# Designing a nanobody against an Imm33 domain

The target is an immunity protein Imm33 domain-containing protein from Bacteroidota, or possibly one domain of it: MSKKDFVNNLNTAVFTTKYILNKNSPILYVYHYEEDGAWEFSGMETDINEDDYRVLSLEEIINIDSSVLKIISMEMGYYAKRESREAEWIINKILY

The binder is a nanobody of 117 residues, which starts as: QLQLVESGGGLVQAGGSMRLSCAASGSISGYVMGWHRQAPGKQRELVAAILNSVTFYDDSVKGRFTISRDNTKNTVYLQMNSLKVEDTAVYYCARLSTSGGISGNYWGQGTQVTVSS

Co-folded model of the target and the binder:
Amino acid sequence: MSKKDFVNNLNTAVFTTKYILNKNSPILYVYHYEEDGAWEFSGMETDINEDDYRVLSLEEIINIDSSVLKIISMEMGYYAKRESREAEWIINKILY
Amino acid sequence: QLQLVESGGGLVQAGGSMRLSCAASGSISGYVMGWHRQAPGKQRELVAAILNSVTFYDDSVKGRFTISRDNTKNTVYLQMNSLKVEDTAVYYCARLSTSGGISGNYWGQGTQVTVSS
């Protein structure tokens, strides 16, 4: 098997917010950072304090909202946003 | 290196059913597996995906298509019911990368599904 067969780490730690975990918001923003391949999942909140962040596995986030599977292969350095859980994802490059 | 081979495509009348199979040459356990389709002149689109017991369906096929897998056979299935002409496409099996982007995906060669009115 090639190394490509083992490049799948669903146990990778990802960032989210307590509002996603408590189901106070759907996932509306997804970032896939280029520098380390980290994922960040957030909702409708406009002011997120440092203490509001949570760390989960990528698999756990998928269990919470399987609609993220539609953008799971999104390239590093891109983000996805949508107006609601039922809306289409809009994907753009992250501008640093 | 992983190979994916689709089978089960063909010609079917609208309202009919068809089951696609995807045989993998290696383990698919613990990976996100998906079915994509590409109609002429359109981009390839995700139709259904599965991770363990968690499934996702595009709204255009929800309630009509069912993705499943048999890890002992390294095989993924797509059961397609109530087929519409709009479902006509080449269907591709994929093992989806969560770290390498689209270029990290493994793809089958595809199987044609044609739905006649």

On the target, a helical stretch from Leu58 to Lys70 meets mainly the binder's CDR2 and a nearby framework residue. The target loop that follows, from Ile72 to Glu75, meets CDR3, while Asn8 and Leu10, near the target's N-terminus, also border the site. Both chains are numbered sequentially, without an antibody numbering scheme. All structures and binding outcomes here are computed predictions, and none has been measured.

## The surface around target Leu69

What happens when binder Phe56 is changed to Arg? The aromatic ring, in CDR2, lies against target Ser66, Ser67, Leu69 and Lys70. The mutant is predicted to bind much more weakly than the starting design, and it cannot be placed on the target with confidence. A likely cause is that arginine brings a positive charge close to that of Lys70.

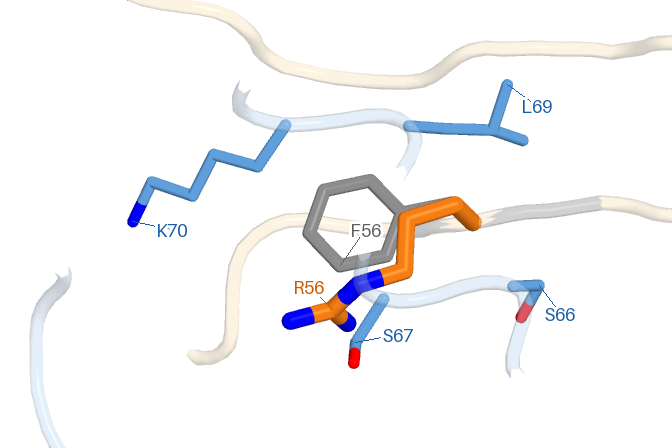
Binder Phe56 to Arg, laid onto the earlier pose beside target Ser66, Ser67, Leu69 and Lys70, with the old side chain gray, the new one orange and target residues blue. Dashes in these pictures mark polar contacts in a single prediction; the text goes by what most predictions agree on, which may be fewer bonds.

How does binder Ala49 to Leu fare? The methyl group of this CDR2 alanine touches target Leu69, and leucine offers more nonpolar surface. Predicted affinity falls sharply, and no reliable binding pose remains. Since the two leucines are chemically compatible, the trouble is probably a lack of room.

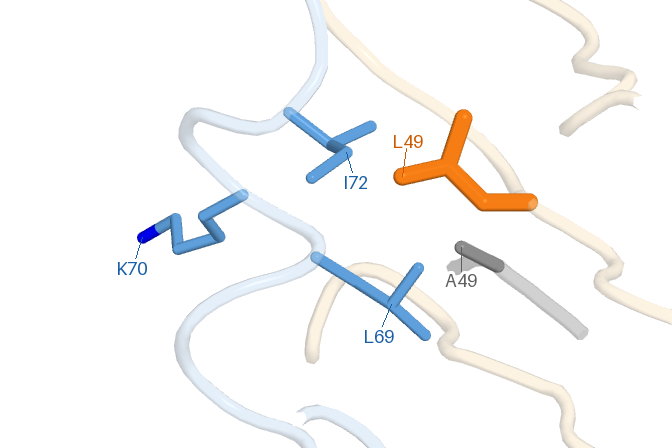
Binder Ala49 to Leu, with target Leu69, Lys70 and Ile72.

And binder Ala49 to Arg, which puts a long, flexible, charged side chain at the same contact with target Leu69? This is a predicted loss against the starting design, though a smaller one than with leucine. The bound arrangement is again uncertain. Crowding could account for both results, with arginine perhaps better able to bend away.

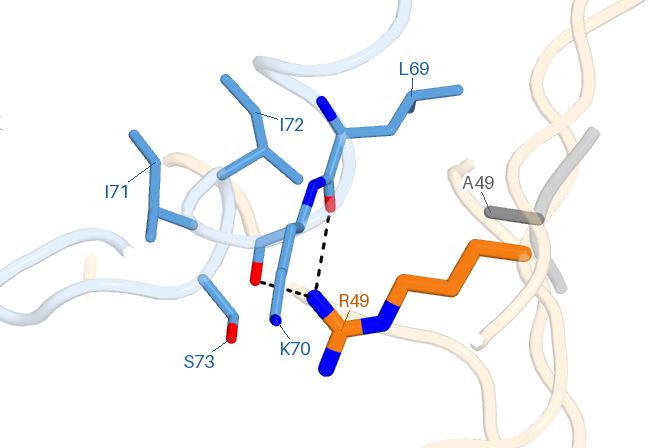
Binder Ala49 to Arg, with target Leu69 through Ser73.

## CDR3 and the surroundings of target Lys70

What does binder Gly101 to Thr do? This CDR3 glycine only grazes target Ser73, Met74 and Glu75. The mutation is predicted to destabilize the complex, leaving no dependable picture of the contacts. Glycine can adopt backbone angles that branched threonine resists, so it may matter for the shape of the loop even where it touches little.

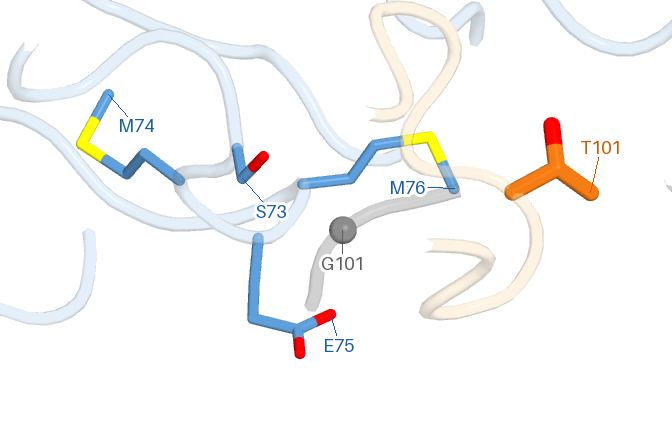
Binder Gly101 to Thr, laid onto the earlier pose beside target Ser73 through Met76.

Next door, what follows from binder Ile102 to Gly? The isoleucine makes a backbone-to-backbone hydrogen bond with target Ser73 and a backbone hydrogen bond to Glu75. Predicted affinity stays about the same. The glycine merely brushes those residues, which suggests that neither the large side chain nor these particular bonds contribute much on balance.

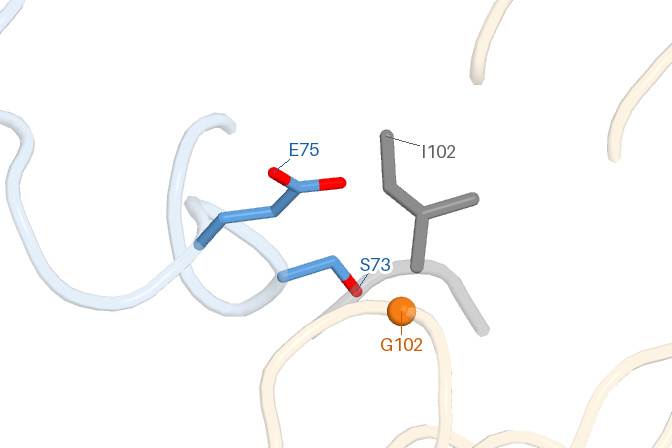
Binder Ile102 to Gly, with target Ser73 and Glu75.

What if a charge is reversed, with binder Asp58 to Lys? The CDR2 aspartate forms a salt bridge with target Lys70. The predicted loss is large, and the mutant has no trustworthy pose. The mutation both removes an attraction and sets like charges near each other, and that repulsion may be the same difficulty that arginine meets at position 56.

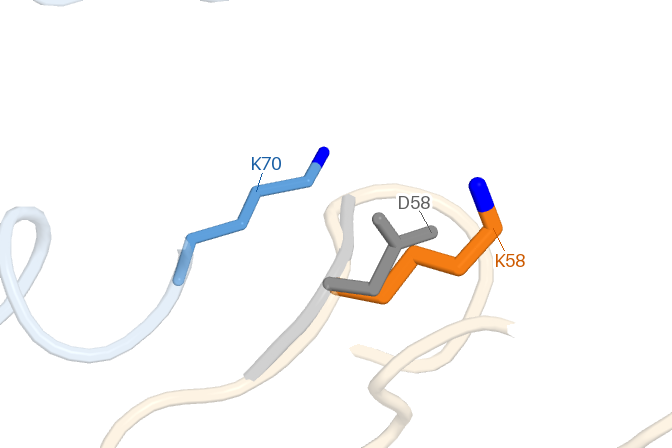
Binder Asp58 to Lys, laid onto the earlier pose beside target Lys70.

How does CDR3 respond to binder Gly100 to Met? The glycine makes only glancing contact with target Glu75. The mutant is predicted to bind about as tightly as the starting design. Methionine hardly engages Glu75 either, so its extra atoms probably find no useful surface to cover.

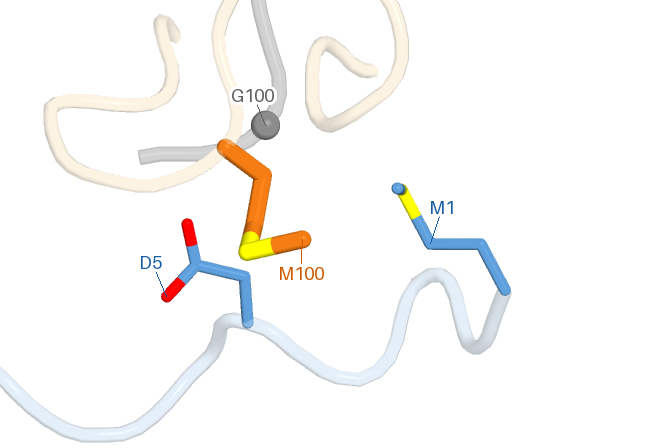
Binder Gly100 to Met, with target Met1 and Asp5.

What about binder Ala49 to Glu? This replaces the small group on target Leu69 with an acid, in the neighborhood of target Lys70. It is predicted to destabilize the complex greatly, and the binder's placement becomes unreliable. Nonpolar, positive and negative replacements have now all lost to alanine, which points to limited space. Burying a carboxylate against a leucine may add to the cost.

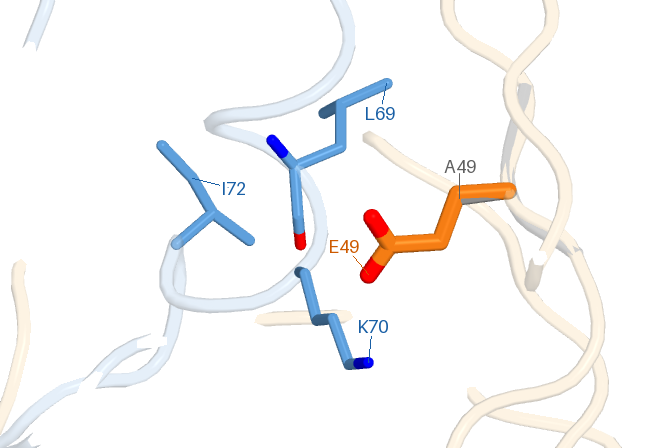
Binder Ala49 to Glu, laid onto the earlier pose beside target Leu69, Lys70 and Ile72.

What comes of a larger ring, binder Tyr106 to Trp? The tyrosine, at the end of CDR3, rests against target Lys4. Predicted binding is essentially unchanged. Tryptophan keeps no consistent contact with the target, so the touch on Lys4 seems dispensable. The starting design is still the best design so far.

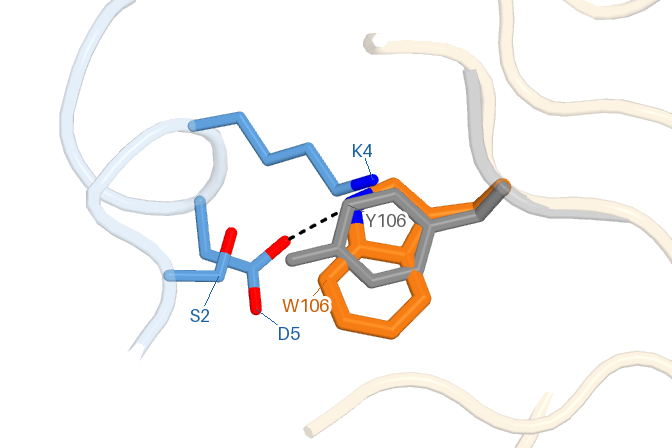
Binder Tyr106 to Trp, with target Ser2, Lys4 and Asp5.

## The helical stretch and its nonpolar patch

What happens without the ring at position 56, in binder Phe56 to Ser? Phenylalanine covers target Ser66, Ser67, Leu69 and Lys70. Predicted affinity holds roughly level, and the mutation is not kept.

Serine touches only Leu69, and the contacts around it rearrange. Binder Ala49 leaves Leu69 and binder Asp58 loses its salt bridge. Target Lys70 instead takes a backbone hydrogen bond from binder Tyr57 and a salt bridge from binder Asp59, with binder Lys62 now close by. These exchanges may roughly cancel, suggesting that Lys70 can accept different partners.

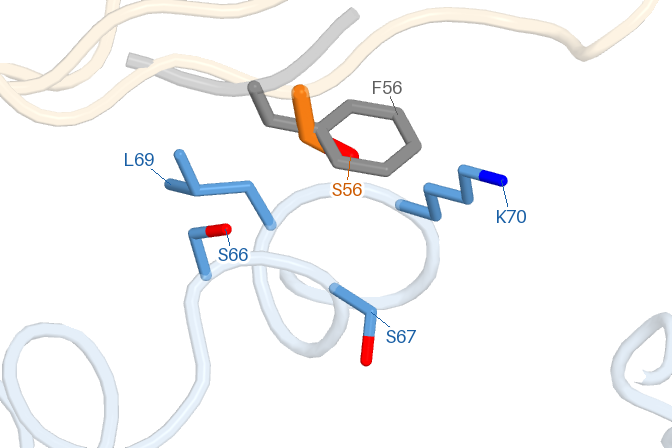
Binder Phe56 to Ser, with target Ser66, Ser67, Leu69 and Lys70.

Where does binder Thr98 to Phe lead? This CDR3 threonine sits against target Leu58 and Ile72 and makes a backbone hydrogen bond to Trp39. The mutant is predicted to bind far more weakly, with no well-defined pose. Although Leu58 and Ile72 are nonpolar, a rigid phenyl ring is probably too bulky for the space beside them.

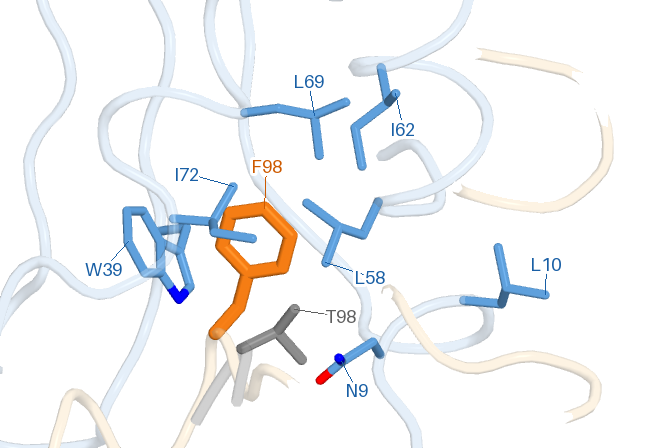
Binder Thr98 to Phe, with target residues including Leu10, Trp39, Leu58 and Ile72.

What is the effect of binder Phe56 to Asp? A short acid replaces the ring lying across target Ser66, Ser67, Leu69 and Lys70. Predicted affinity rises, and this mutant becomes the best design so far.

The aspartate stays in contact with Ser66, Leu69 and Lys70, adding a hydrogen bond to Ser66 and a salt bridge with Lys70. Binder Tyr57 gains a backbone hydrogen bond to Lys70. Against that, binder Thr55 loses its backbone bond to Ser66, binder Asp58 loses its salt bridge, and binder Lys62 brings a like charge near Lys70. On balance, a compact polar group appears to suit this partly polar surface.

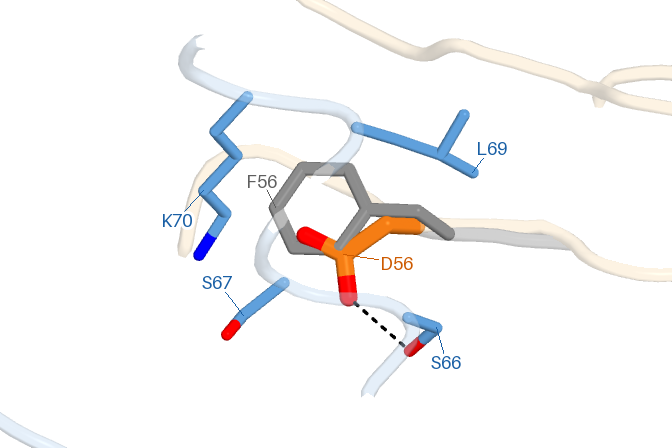
Binder Phe56 to Asp, with target Ser66, Ser67, Leu69 and Lys70.

From this new baseline, how does binder Asp56 to Trp compare? It offers a broad ring in place of the acid bonded to target Ser66 and Lys70. The mutant is predicted to bind more weakly, so Asp56 stays. Tryptophan covers the same residues as phenylalanine did. Binder Thr55 regains its bond to Ser66, while binder Tyr57 loses its bond to Lys70 and binder Lys62 moves away. The added surface apparently does not repay the lost polar contacts.

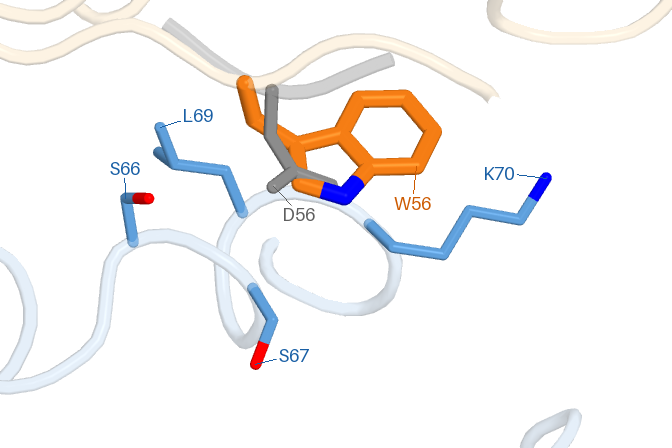
Binder Asp56 to Trp, with target Ser66, Ser67, Leu69 and Lys70.

What does binder Thr98 to Ile bring? In the best design so far, the threonine hydrogen-bonds to target Asn9 and touches Leu58 and Ile72. The result is a predicted gain, and Ile98 is carried forward with Asp56. Isoleucine nestles against target Asn9, Leu10 and Leu58, and binder Gly101 gains a backbone-to-backbone hydrogen bond with target Ser73. A modestly larger aliphatic group probably fills this patch without the crowding of a phenyl ring.

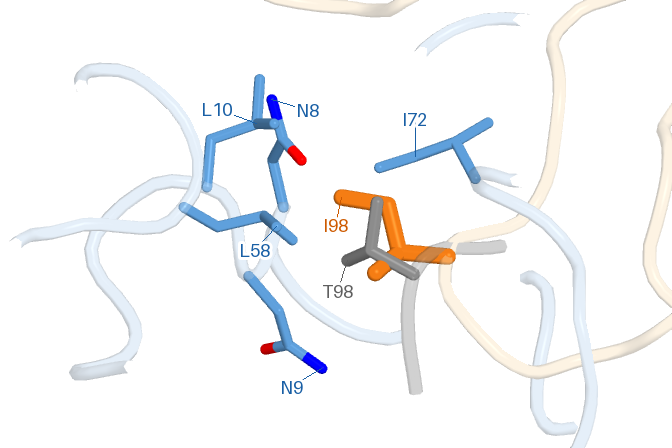
Binder Thr98 to Ile, with target Asn8, Asn9, Leu10, Leu58 and Ile72.

## The target's loops and their helical neighbors

What happens with binder Ser99 to Gly? The CDR3 serine touches and hydrogen-bonds to target His32, while its backbone pairs with that of Ile72. The mutation is predicted to stabilize the complex, and it joins Asp56 and Ile98 in the best design so far.

Glycine keeps the backbone bond to Ile72 and gives up His32. Elsewhere, binder Asp56 now touches target Ser67 and binder Asn105 hydrogen-bonds to target Ser73. The local contacts do not explain the result, but a more flexible backbone may let the loop settle better.

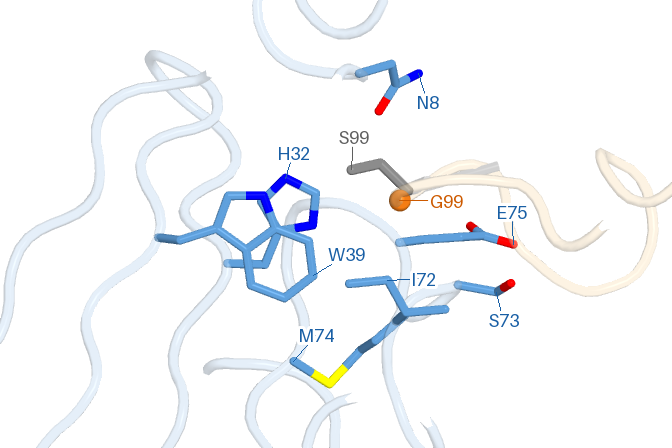
Binder Ser99 to Gly, with target residues including His32, Trp39, Ile72 and Ser73.

Does the position of a branch matter, as in binder Ile98 to Leu? With Gly99 beside it, isoleucine contacts target Asn8, Asn9, Leu10 and Ile72. The two designs are predicted to bind about equally, and Ile98 remains. Leucine keeps those neighbors, reaches Leu58 and adds a backbone hydrogen bond to Asn8. The patch seems to care more about size and nonpolar character than about exact shape.

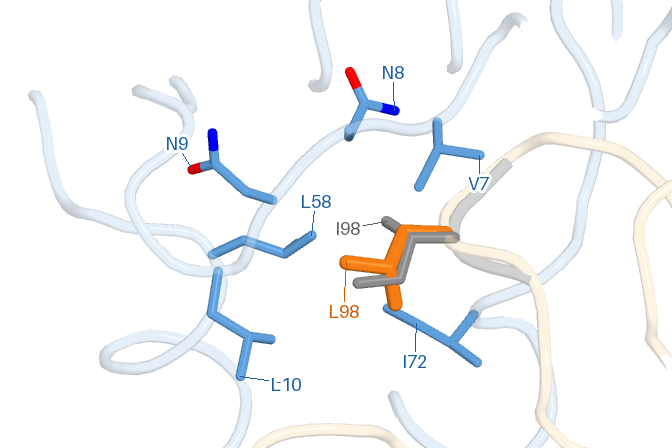
Binder Ile98 to Leu, with target Val7 through Leu10, Leu58 and Ile72.

What of binder Asp56 to Thr? The aspartate now touches target Ser66, Ser67, Leu69 and Lys70, hydrogen-bonding to Ser66 and the backbone of Ser67 and forming a salt bridge with Lys70. There is little predicted change, and Asp56 is retained.

Threonine simply leans on Leu69 and Lys70, while binder Leu51 picks up a contact with Leu69 and binder Ala49 loses its own. The salt bridge therefore seems unnecessary in this background. A neutral side chain costs less to remove from water, which may offset the missing bonds.

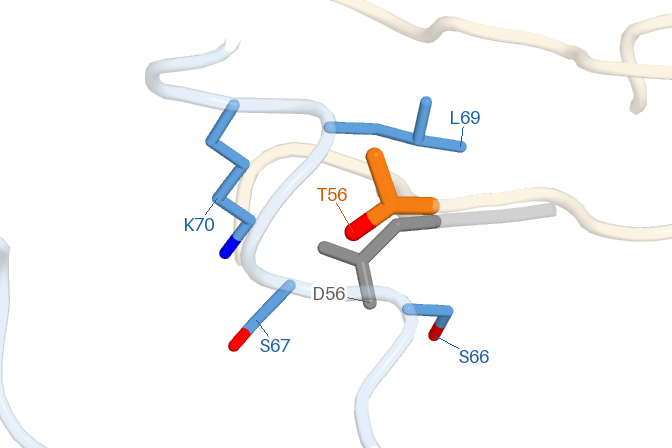
Binder Asp56 to Thr, with target Ser66, Ser67, Leu69 and Lys70.

How does a longer reach play out in binder Ser97 to Arg? This CDR3 serine holds target Ser73 through both backbone and side-chain hydrogen bonds. Predicted affinity falls. Arginine keeps the backbone bond and extends to target Lys3 and Phe6, and binder Ile98 gains a contact with target Leu58. The missing side-chain bond to Ser73, perhaps with repulsion from Lys3, probably outweighs these additions.

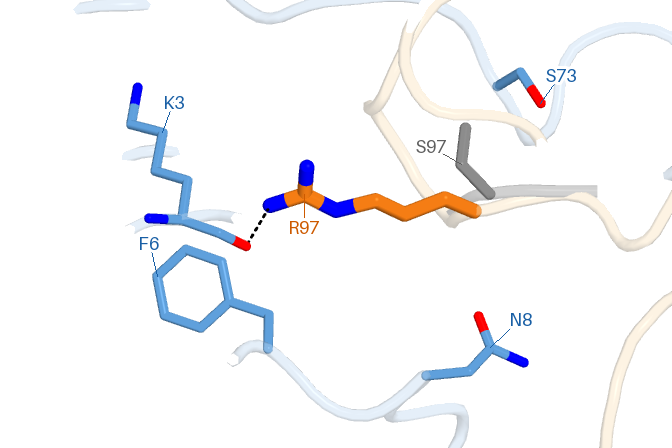
Binder Ser97 to Arg, with target Lys3, Phe6, Asn8 and Ser73.

What changes with binder Leu51 to Tyr? The CDR2 leucine lies against target Leu10 and Ile62. Predicted affinity is about the same, so leucine stays. Tyrosine keeps Leu10 and both touches and hydrogen-bonds to target Glu59. Binder Asn52 loses its own bond to Glu59, and binder Val54 takes over the contact with Ile62. The same target residues are served by different partners, which may explain the even result.

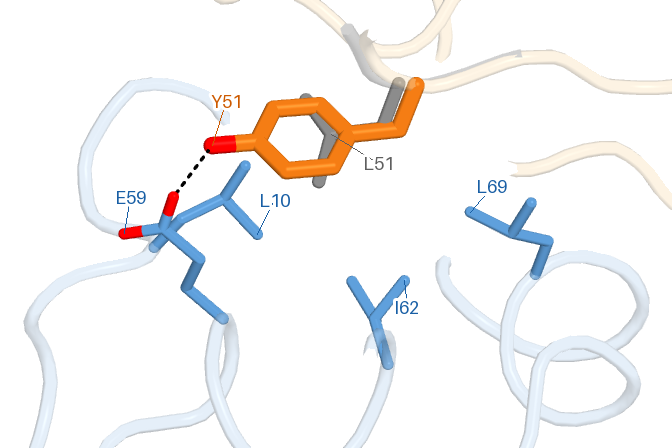
Binder Leu51 to Tyr, with target Leu10, Glu59, Ile62 and Leu69.

## The whole interface

The best design overall carries Phe56 to Asp, Thr98 to Ile and Ser99 to Gly. It is predicted to bind much more tightly than the starting design, and its interface is modelled with confidence.

Its sequence is: QLQLVESGGGLVQAGGSMRLSCAASGSISGYVMGWHRQAPGKQRELVAAILNSVTDYDDSVKGRFTISRDNTKNTVYLQMNSLKVEDTAVYYCARLSIGGGISGNYWGQGTQVTVSS

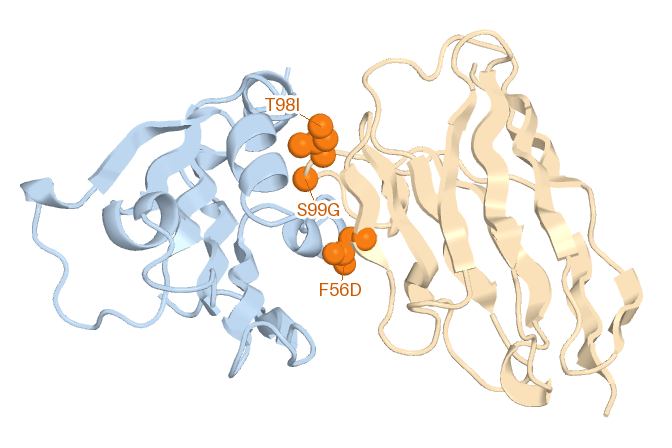
The whole final complex, with the target pale blue, the binder pale orange and the side chains that differ from the start as orange spheres.

What, then, does this target want from a binder? In CDR2, the predictions favor a compact polar residue at position 56, facing target Ser66 through Lys70. Aspartate fits, and threonine does about as well. They also favor a very small side chain, alanine, at binder position 49 against target Leu69, and accept leucine or tyrosine at position 51 against target Leu10.

In CDR3, they favor a medium-sized aliphatic residue, isoleucine or leucine, at position 98, between target Leu10 and Ile72. Around it, binder Ser97 hydrogen-bonds to target Ser73, and glycines at 99 and 101 pair their backbones with target Ile72 and Ser73. Binder positions 100, 102 and 106 appear less demanding, although each is sampled by only one mutation.

The predictions disfavor positive charge at binder positions 56 and 58, next to target Lys70. They also argue against enlarging Ala49, and against tryptophan at 56, arginine at 97, phenylalanine at 98 and threonine at 101. At the center of this interface, they favor modest side chains that match the local polarity and leave the CDR3 backbone free to meet the target's loop.